Substitutions in a minibinder against a bacterial gamma-glutamylcyclotransferase

The site on this bacterial gamma-glutamylcyclotransferase posed a mixed chemical problem: arginines and lysines lay among aromatic rings and exposed backbone groups, so a binder had to accommodate charged, nonpolar and hydrogen-bonding surfaces close together. The starting point was a helical minibinder of 93 residues. All structures and effects on binding were computed from a model's assessment of the interface, and none was measured.

Target sequence: MTDKKHYFAYGSNMNPERLRKRIGYLPPSRKALLQEYALLFNKNSYKNPTEGFANIVQQPNSQVEGILYEVTDKDIAKLDQFEGVPTHYNHQPIKVECEGKITNALTYIAATIKEGLKPSPDYLNHLLAGKAYLSEAYYQQLANTTCL

Starting binder sequence: QEAFESSSSKRRERERLVRKAKALLEFLKKFGSSGALVELEKSLERIEELSENADDDDDELENKLFFLIEQLMEMAASRGGGFSGAALRLFLR

The two are predicted to dock like this:
Amino acid sequence: MTDKKHYFAYGSNMNPERLRKRIGYLPPSRKALLQEYALLFNKNSYKNPTEGFANIVQQPNSQVEGILYEVTDKDIAKLDQFEGVPTHYNHQPIKVECEGKITNALTYIAATIKEGLKPSPDYLNHLLAGKAYLSEAYYQQLANTTCL
Amino acid sequence: QEAFESSSSKRRERERLVRKAKALLEFLKKFGSSGALVELEKSLERIEELSENADDDDDELENKLFFLIEQLMEMAASRGGGFSGAALRLFLR
């Protein structure tokens, strides 16, 4: 039986078609909640200096909603390449709430950041594609993000 | 315009940039190798492989390609002793 790991996606990999292309299939997925973190778009772009990609930072009384994927070590190796480990993003062990239980998971945290950035509308749409896994309130907040 | 036509154009542009990065890399290798240059070569090979499994308009992959090109251009400018960023950008057009 293949050993499975948990990957918490809060960014563009919440779009199932993007994830499917990146790792070759859509793994089992569940709604999950990360306490004491906030979502923001402060990962810098080298193409467009005013554009930001998704990141999370520790912040009291804040929550990040996302998708908990069951993945293999091979899947993580592919994700690491797309995330650009270690130059662009790095592994961060976290604890997420999933179906009433605390689950250990891996997520990605930006290695380089910049203030004052905004996502493109097309980039934000990848996060919105995860709608089925998001509370209505979180989805609406995300949909109202100020974009470029 | 058809969305898939626009996406196909973006993939072709990404592939063109990869070819230009390869050319710049080969140019730099003629002046000697370094650990930094070897790592940039590996990164370019990885980006090329990832491109086969990416959306035609994968903005995050494109961002990594731009980072790589900036690193290559910076290295070329330091070795060229007068290359401007503008001249290098024209070379990569």
């Amino acid at each position: 039986m293949t050993d499975k790991k948990h990957y918490f996606a809060y960014g563009s990999n919440m779009n199932p078609e993007r994830l499917r292309k990146r790792i070759g299939y859509l793994p089992p997925s569940r709604k999950a909640l990360l306490q004491e973190y906030a979502l923001l778009f402060n990962k810098n772009s080298y193409k467009n200096p005013t554009e930001g990609f998704a990141n999370i930072v520790q912040q009291p009384n804040s929550q990040v909603e996302g998708i908990l994927y069951e993945v293999t070590d091979k899947d993580i190796a592919k994700l690491d390449q797309f995330e650009g480990v270690p130059t662009h993003y790095n592994h961060q062990p976290i604890k997420v709430e999933c179906e009433g239980k605390i689950t250990n998971a891996l997520t990605y945290i930006a290695a380089t950041i910049k203030e004052g950035l905004k996502p493109s509308p097309d980039y934000l749409n990848h996060l919105l594609a995860g709608k089925a896994y998001l509370s209505e309130a979180y989805y609406q907040q995300l949909a109202n993000t100020t974009c470029l | 315009q058809e969305a898939f036509e626009s996406s196909s154009s973006k993939r072709r542009e990404r592939e063109r940039l990869v070819r230009k990065a390869k050319a710049l890399l080969e140019f730099l290798k003629k002046f000697g190798s370094s650990g930094a240059l070897v790592e940039l070569e590996k990164s370019l090979e990885r980006i090329e492989e990832l491109s086969e499994n990416a959306d035609d308009d994968d903005d995050e992959l494109e961002n990594k390609l731009f980072f790589l090109i900036e690193q290559l251009m910076e290295m070329a400018a330091s070795r060229g002793g007068g290359f401007s960023g503008a001249a290098l950008r024209l070379f990569l057009r």

In the starting model, binder helix 2 lay against target Gln81 and Phe82. An acidic stretch of the binder (Asp55, Asp58, Asp59 and Glu60) faced target Arg18, Lys21 and Arg22, and helix 3 continued past target Tyr46, Lys47 and His88. Each variant carried one substitution and was compared with its parent, the best design at that point.

1. N53I replaced an asparagine in binder helix 2 that only grazed target Lys21, Arg22 and Phe82. The variant ranked higher and became the parent. Ile53 and its neighbour Ala54 now both rested against target Phe82, while binder Asp55 lost its salt bridge to target Lys21. A branched hydrocarbon probably suited the aromatic ring better than a polar amide had.

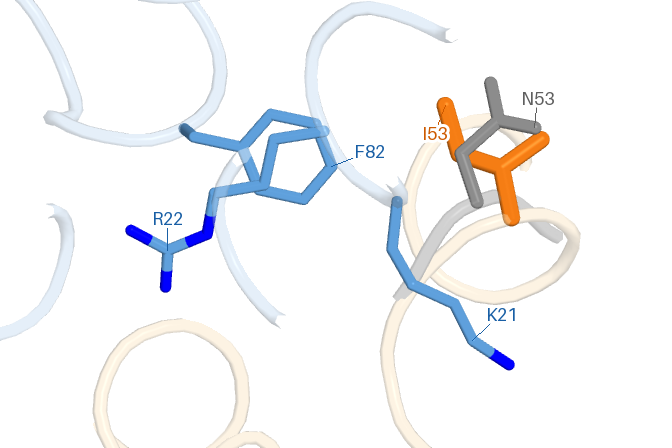
N53I is shown with target Lys21, Arg22 and Phe82, with the old side chain in gray, the new one in orange and target residues in blue. Throughout, dashed lines are the polar contacts of just the one model drawn; the text follows the consensus of the predictions, so the two can differ.

2. F67Y added a hydroxyl to a helix 3 ring that lay against target Tyr46, Thr87 and His88. The predicted effect was neutral, and the parent was kept. Tyr67 had the same partners, suggesting that the ring supplied the contact and the hydroxyl added little.

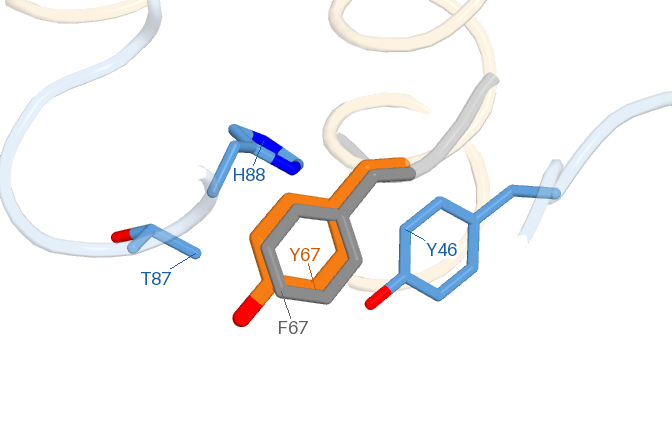
F67Y is shown with target Tyr46, Thr87 and His88.

3. E70Y put an aromatic residue in place of a helix 3 glutamate that brushed target Tyr46. The variant ranked level with the parent and was set aside. Tyr70 found no stable partner on the target.

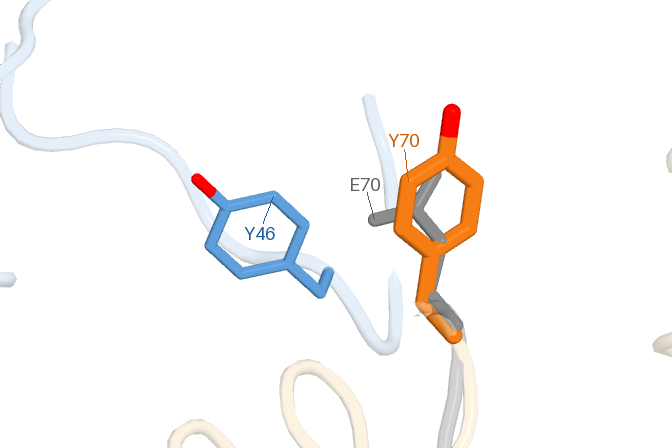
E70Y is shown with target Tyr46.

4. E2L changed a glutamate near the binder's N-terminus that had no persistent contact with the target. The ranking hardly moved, and the parent stayed. Leu2 likewise remained outside the interface.

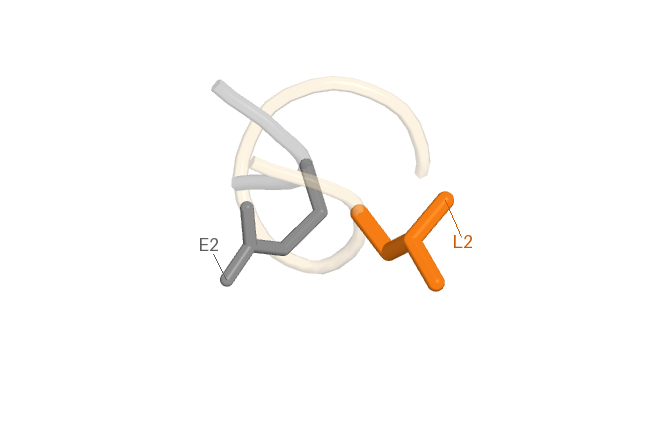
E2L is shown, with no target residue near enough to draw.

5. D59E lengthened an acidic side chain in helix 3 that formed a salt bridge with target Arg18 and touched target Phe53. It ranked about the same and was not carried forward. Glu59 kept both interactions and also reached target Tyr123. Either acid appeared able to serve the arginine.

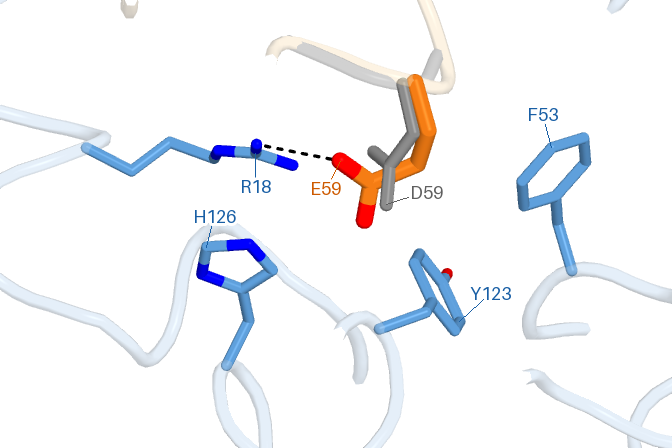
D59E is shown with target Arg18, Phe53, Tyr123 and His126.

6. L50Y exchanged a helix 2 leucine, seated against target Gln81 and Phe82, for tyrosine. The predicted effect was strongly negative, and leucine was retained. Tyr50 contacted target Arg22 and Phe82 but no longer Gln81. Elsewhere, binder Ala54 left target Phe82, binder Asp59 lost its salt bridge to target Arg18, and binder Glu60 lost its hydrogen bond to target Tyr123. The larger, more polar ring may have fitted poorly and shifted the neighbouring interface.

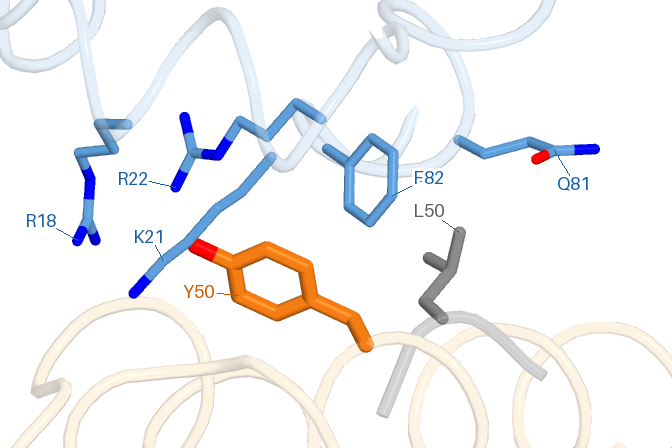
L50Y is shown with target Arg18, Lys21, Arg22, Gln81 and Phe82.

7. D59R reversed the charge of the helix 3 aspartate that paired with target Arg18 and lay on target Phe53. This variant ranked far lower and was discarded. Arg59 still touched Phe53 and gained a salt bridge to target Glu51 and a hydrogen bond to target Ser120, but the Arg18 pairing disappeared. So did the contacts of binder Ala54 with target Phe82 and the hydrogen bond from binder Glu60 to target Tyr123. Since glutamate had been tolerated, the position probably needed a negative charge beside Arg18, and the new partners did not compensate.

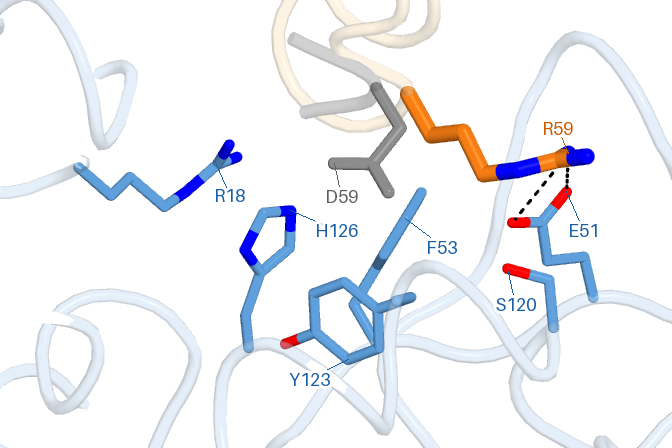
D59R is shown with target Arg18, Glu51, Phe53, Ser120, Tyr123 and His126.

8. L50N placed a small amide where the helix 2 leucine met target Gln81 and Phe82. The variant ranked far below the parent, which was kept. Asn50 touched only Phe82. Binder Ala54 again lost target Phe82, binder Asp59 lost target Arg18, and binder Asn63 lost its hydrogen bond to the backbone of target Asn44. Together with L50Y, this suggested that leucine's size and nonpolar character both helped to seat the binder.

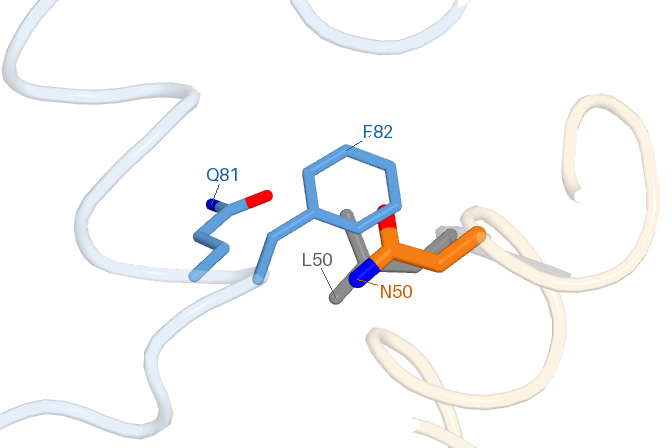
L50N is shown with target Gln81 and Phe82.

9. K64Q removed the charge of a helix 3 lysine that hydrogen-bonded to the backbone of target Phe82 and lay against target Phe82, Glu83, Gly84 and His88. The predicted effect was positive, and the variant, now carrying N53I and K64Q, became the parent. Gln64 hydrogen-bonded to the backbones of both target Gln81 and Phe82 and stayed against Gly84 and His88. A neutral amide, able to donate and accept hydrogen bonds, probably matched this stretch of backbone better. The gain came even though binder Glu60 now sat near the like charge of target Glu83.

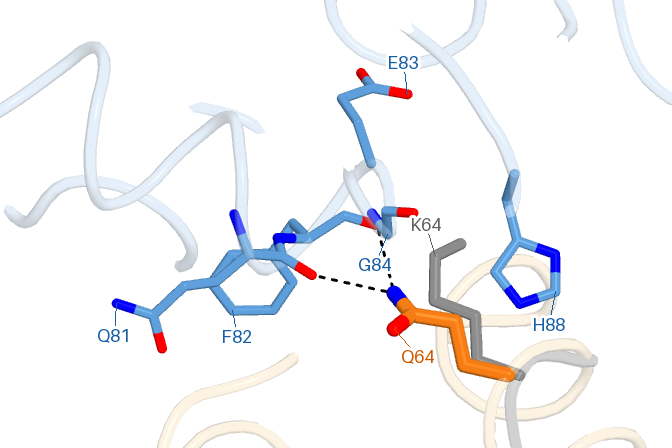
K64Q is shown with target Gln81, Phe82, Glu83, Gly84 and His88.

10. F91I altered a helix 4 phenylalanine that made no lasting contact with the target. The ranking was essentially unchanged, so the parent remained. Ile91 did not engage the target either.

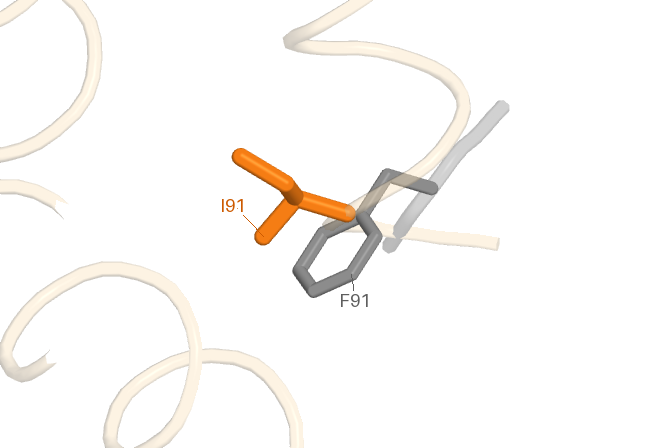
F91I is shown, with no target residue near enough to draw.

11. R46T shortened a helix 2 residue that leaned on target Gln81. The predicted effect was negligible, and the substitution was dropped. Thr46 still reached Gln81, so this contact apparently required neither the length nor the charge of arginine.

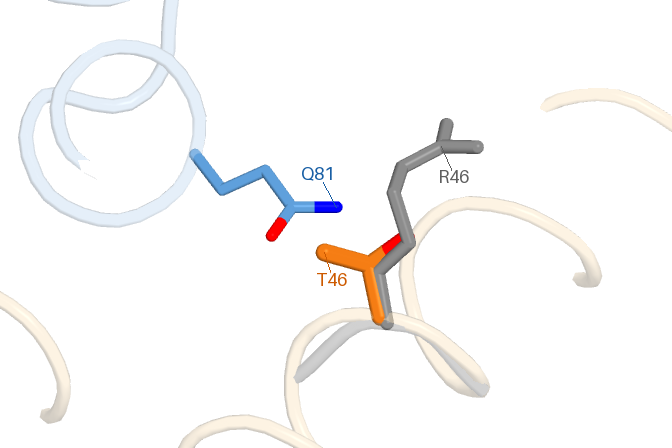
R46T is shown with target Gln81.

12. F66D replaced a helix 3 ring lying against target Tyr46 and Lys47 with a small acid. The variant ranked alongside the parent and was not adopted. Asp66 kept both partners. Binder Glu60 lost its contacts with target Phe53 and Tyr123, while binder Asp58 and Asp59 gained contacts with target Phe82 and Tyr123, respectively. These shifts may have offset one another, and the ring seemed dispensable.

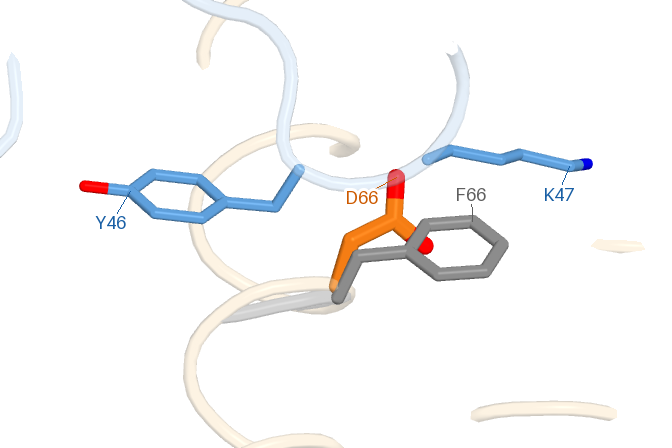
F66D is shown with target Tyr46 and Lys47.

13. D58E extended the aspartate in the loop before helix 3 that formed a salt bridge with target Arg22. It ranked lower, and aspartate was retained. Glu58 preserved that bridge and also touched target Phe82, but binder Asp55 lost its bridge to target Arg18. The extra methylene may have disturbed the arrangement of the acidic loop, even with the charge conserved.

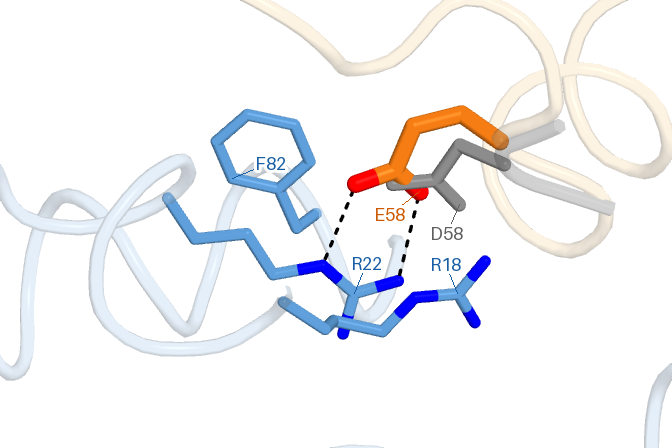
D58E is shown with target Arg18, Arg22 and Phe82.

14. A77R introduced a long, basic side chain at a helix 3 position with no regular target contact. No appreciable effect was predicted, and the parent stood. Arg77 also lacked a steady partner on the target.

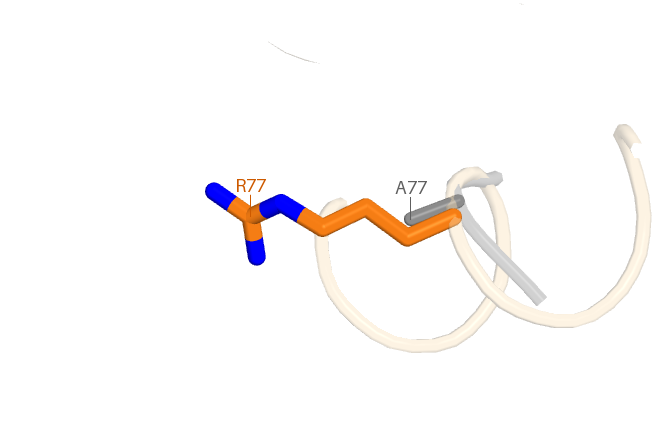
A77R is shown, with no target residue near enough to draw.

15. A54R changed the loop alanine just after helix 2, which rested on target Phe82. The predicted effect was large and negative, so alanine stayed. Arg54 still touched Phe82, but binder Ile53 no longer did. Salt bridges from binder Asp55 to target Arg18 and from binder Lys10 to target Asp122 were lost, although Asp55 regained target Lys21. Arginine probably crowded the packing around Phe82, and its charge may have been unfavourable near target Lys21 and Arg22.

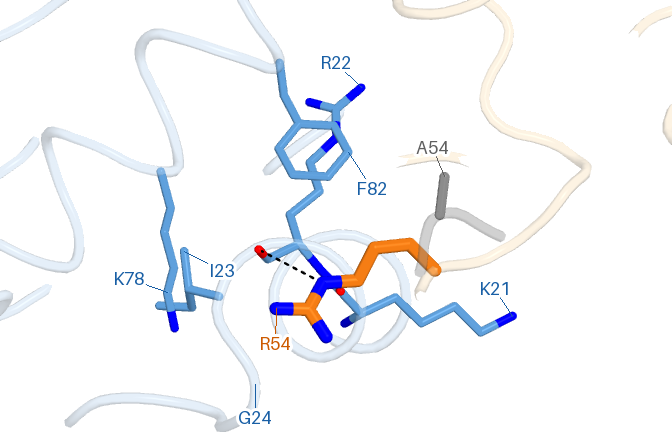
A54R is shown with target Lys21, Arg22, Ile23, Gly24, Lys78 and Phe82.

16. E70D shortened the helix 3 glutamate that skimmed target Tyr46. The variant ranked about even with the parent and was left aside. Asp70 made the same marginal contact. As with E70Y, the position appeared too peripheral to matter much.

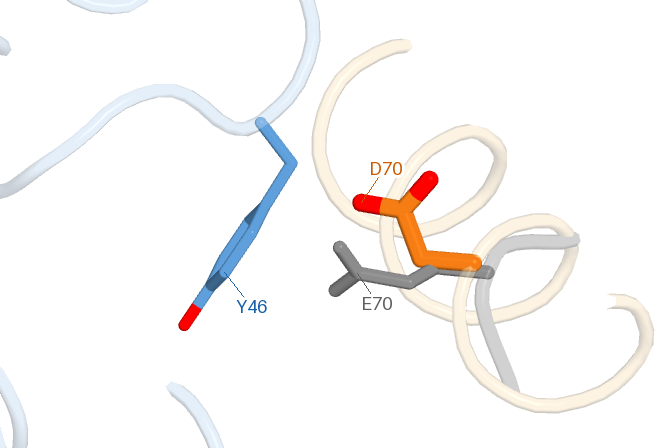
E70D is shown with target Tyr46.

17. F66Y added a hydroxyl to the helix 3 ring beside target Tyr46 and Lys47. The predicted effect was neutral, and the parent was unchanged. Tyr66 kept both contacts, as Asp66 had, pointing to a position with little preference among the residues tried.

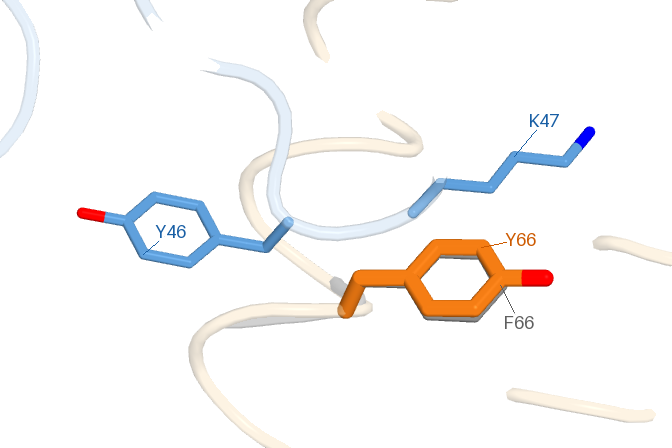
F66Y is shown with target Tyr46 and Lys47.

The best design overall was variant 9, which combined N53I and K64Q. It ranked far higher than the starting design, and its interface was predicted with confidence.

Final binder sequence: QEAFESSSSKRRERERLVRKAKALLEFLKKFGSSGALVELEKSLERIEELSEIADDDDDELENQLFFLIEQLMEMAASRGGGFSGAALRLFLR

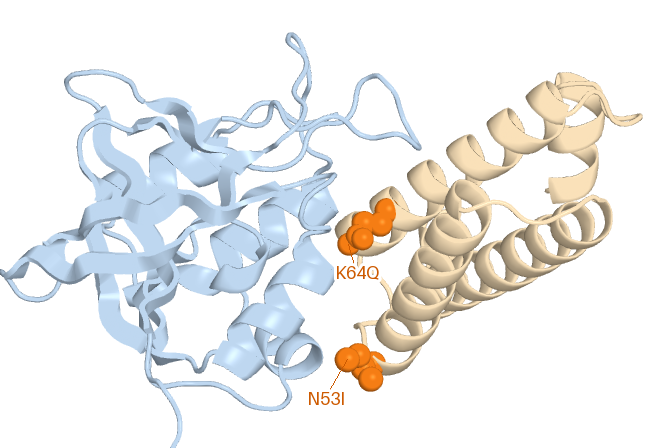
The final complex is shown with the target in pale blue, the binder in pale orange and the side chains that differ from the start as orange spheres.

Around target Phe82, the predictions favoured compact nonpolar side chains on the binder: leucine at 50, isoleucine at 53 and alanine at 54. At binder position 64 they favoured glutamine over lysine, with hydrogen bonds to the backbone of target Gln81 and Phe82. They also favoured acids facing target Arg18 and Arg22, supplied by binder Asp55, Asp58, Glu60 and either aspartate or glutamate at 59. Every variant that ranked lower had lost a salt bridge to target Arg18, although other contacts changed too.

Binder Glu60, Glu62 and Asn63 made polar contacts in the model but were never substituted, so their individual importance was untested, as was that of Asp55. Binder positions 46, 66, 67 and 70 tolerated the substitutions tried, and changes away from the interface brought no predicted gain. The predictions argued against tyrosine or asparagine at 50, arginine at 54 or 59, and the longer acid at 58.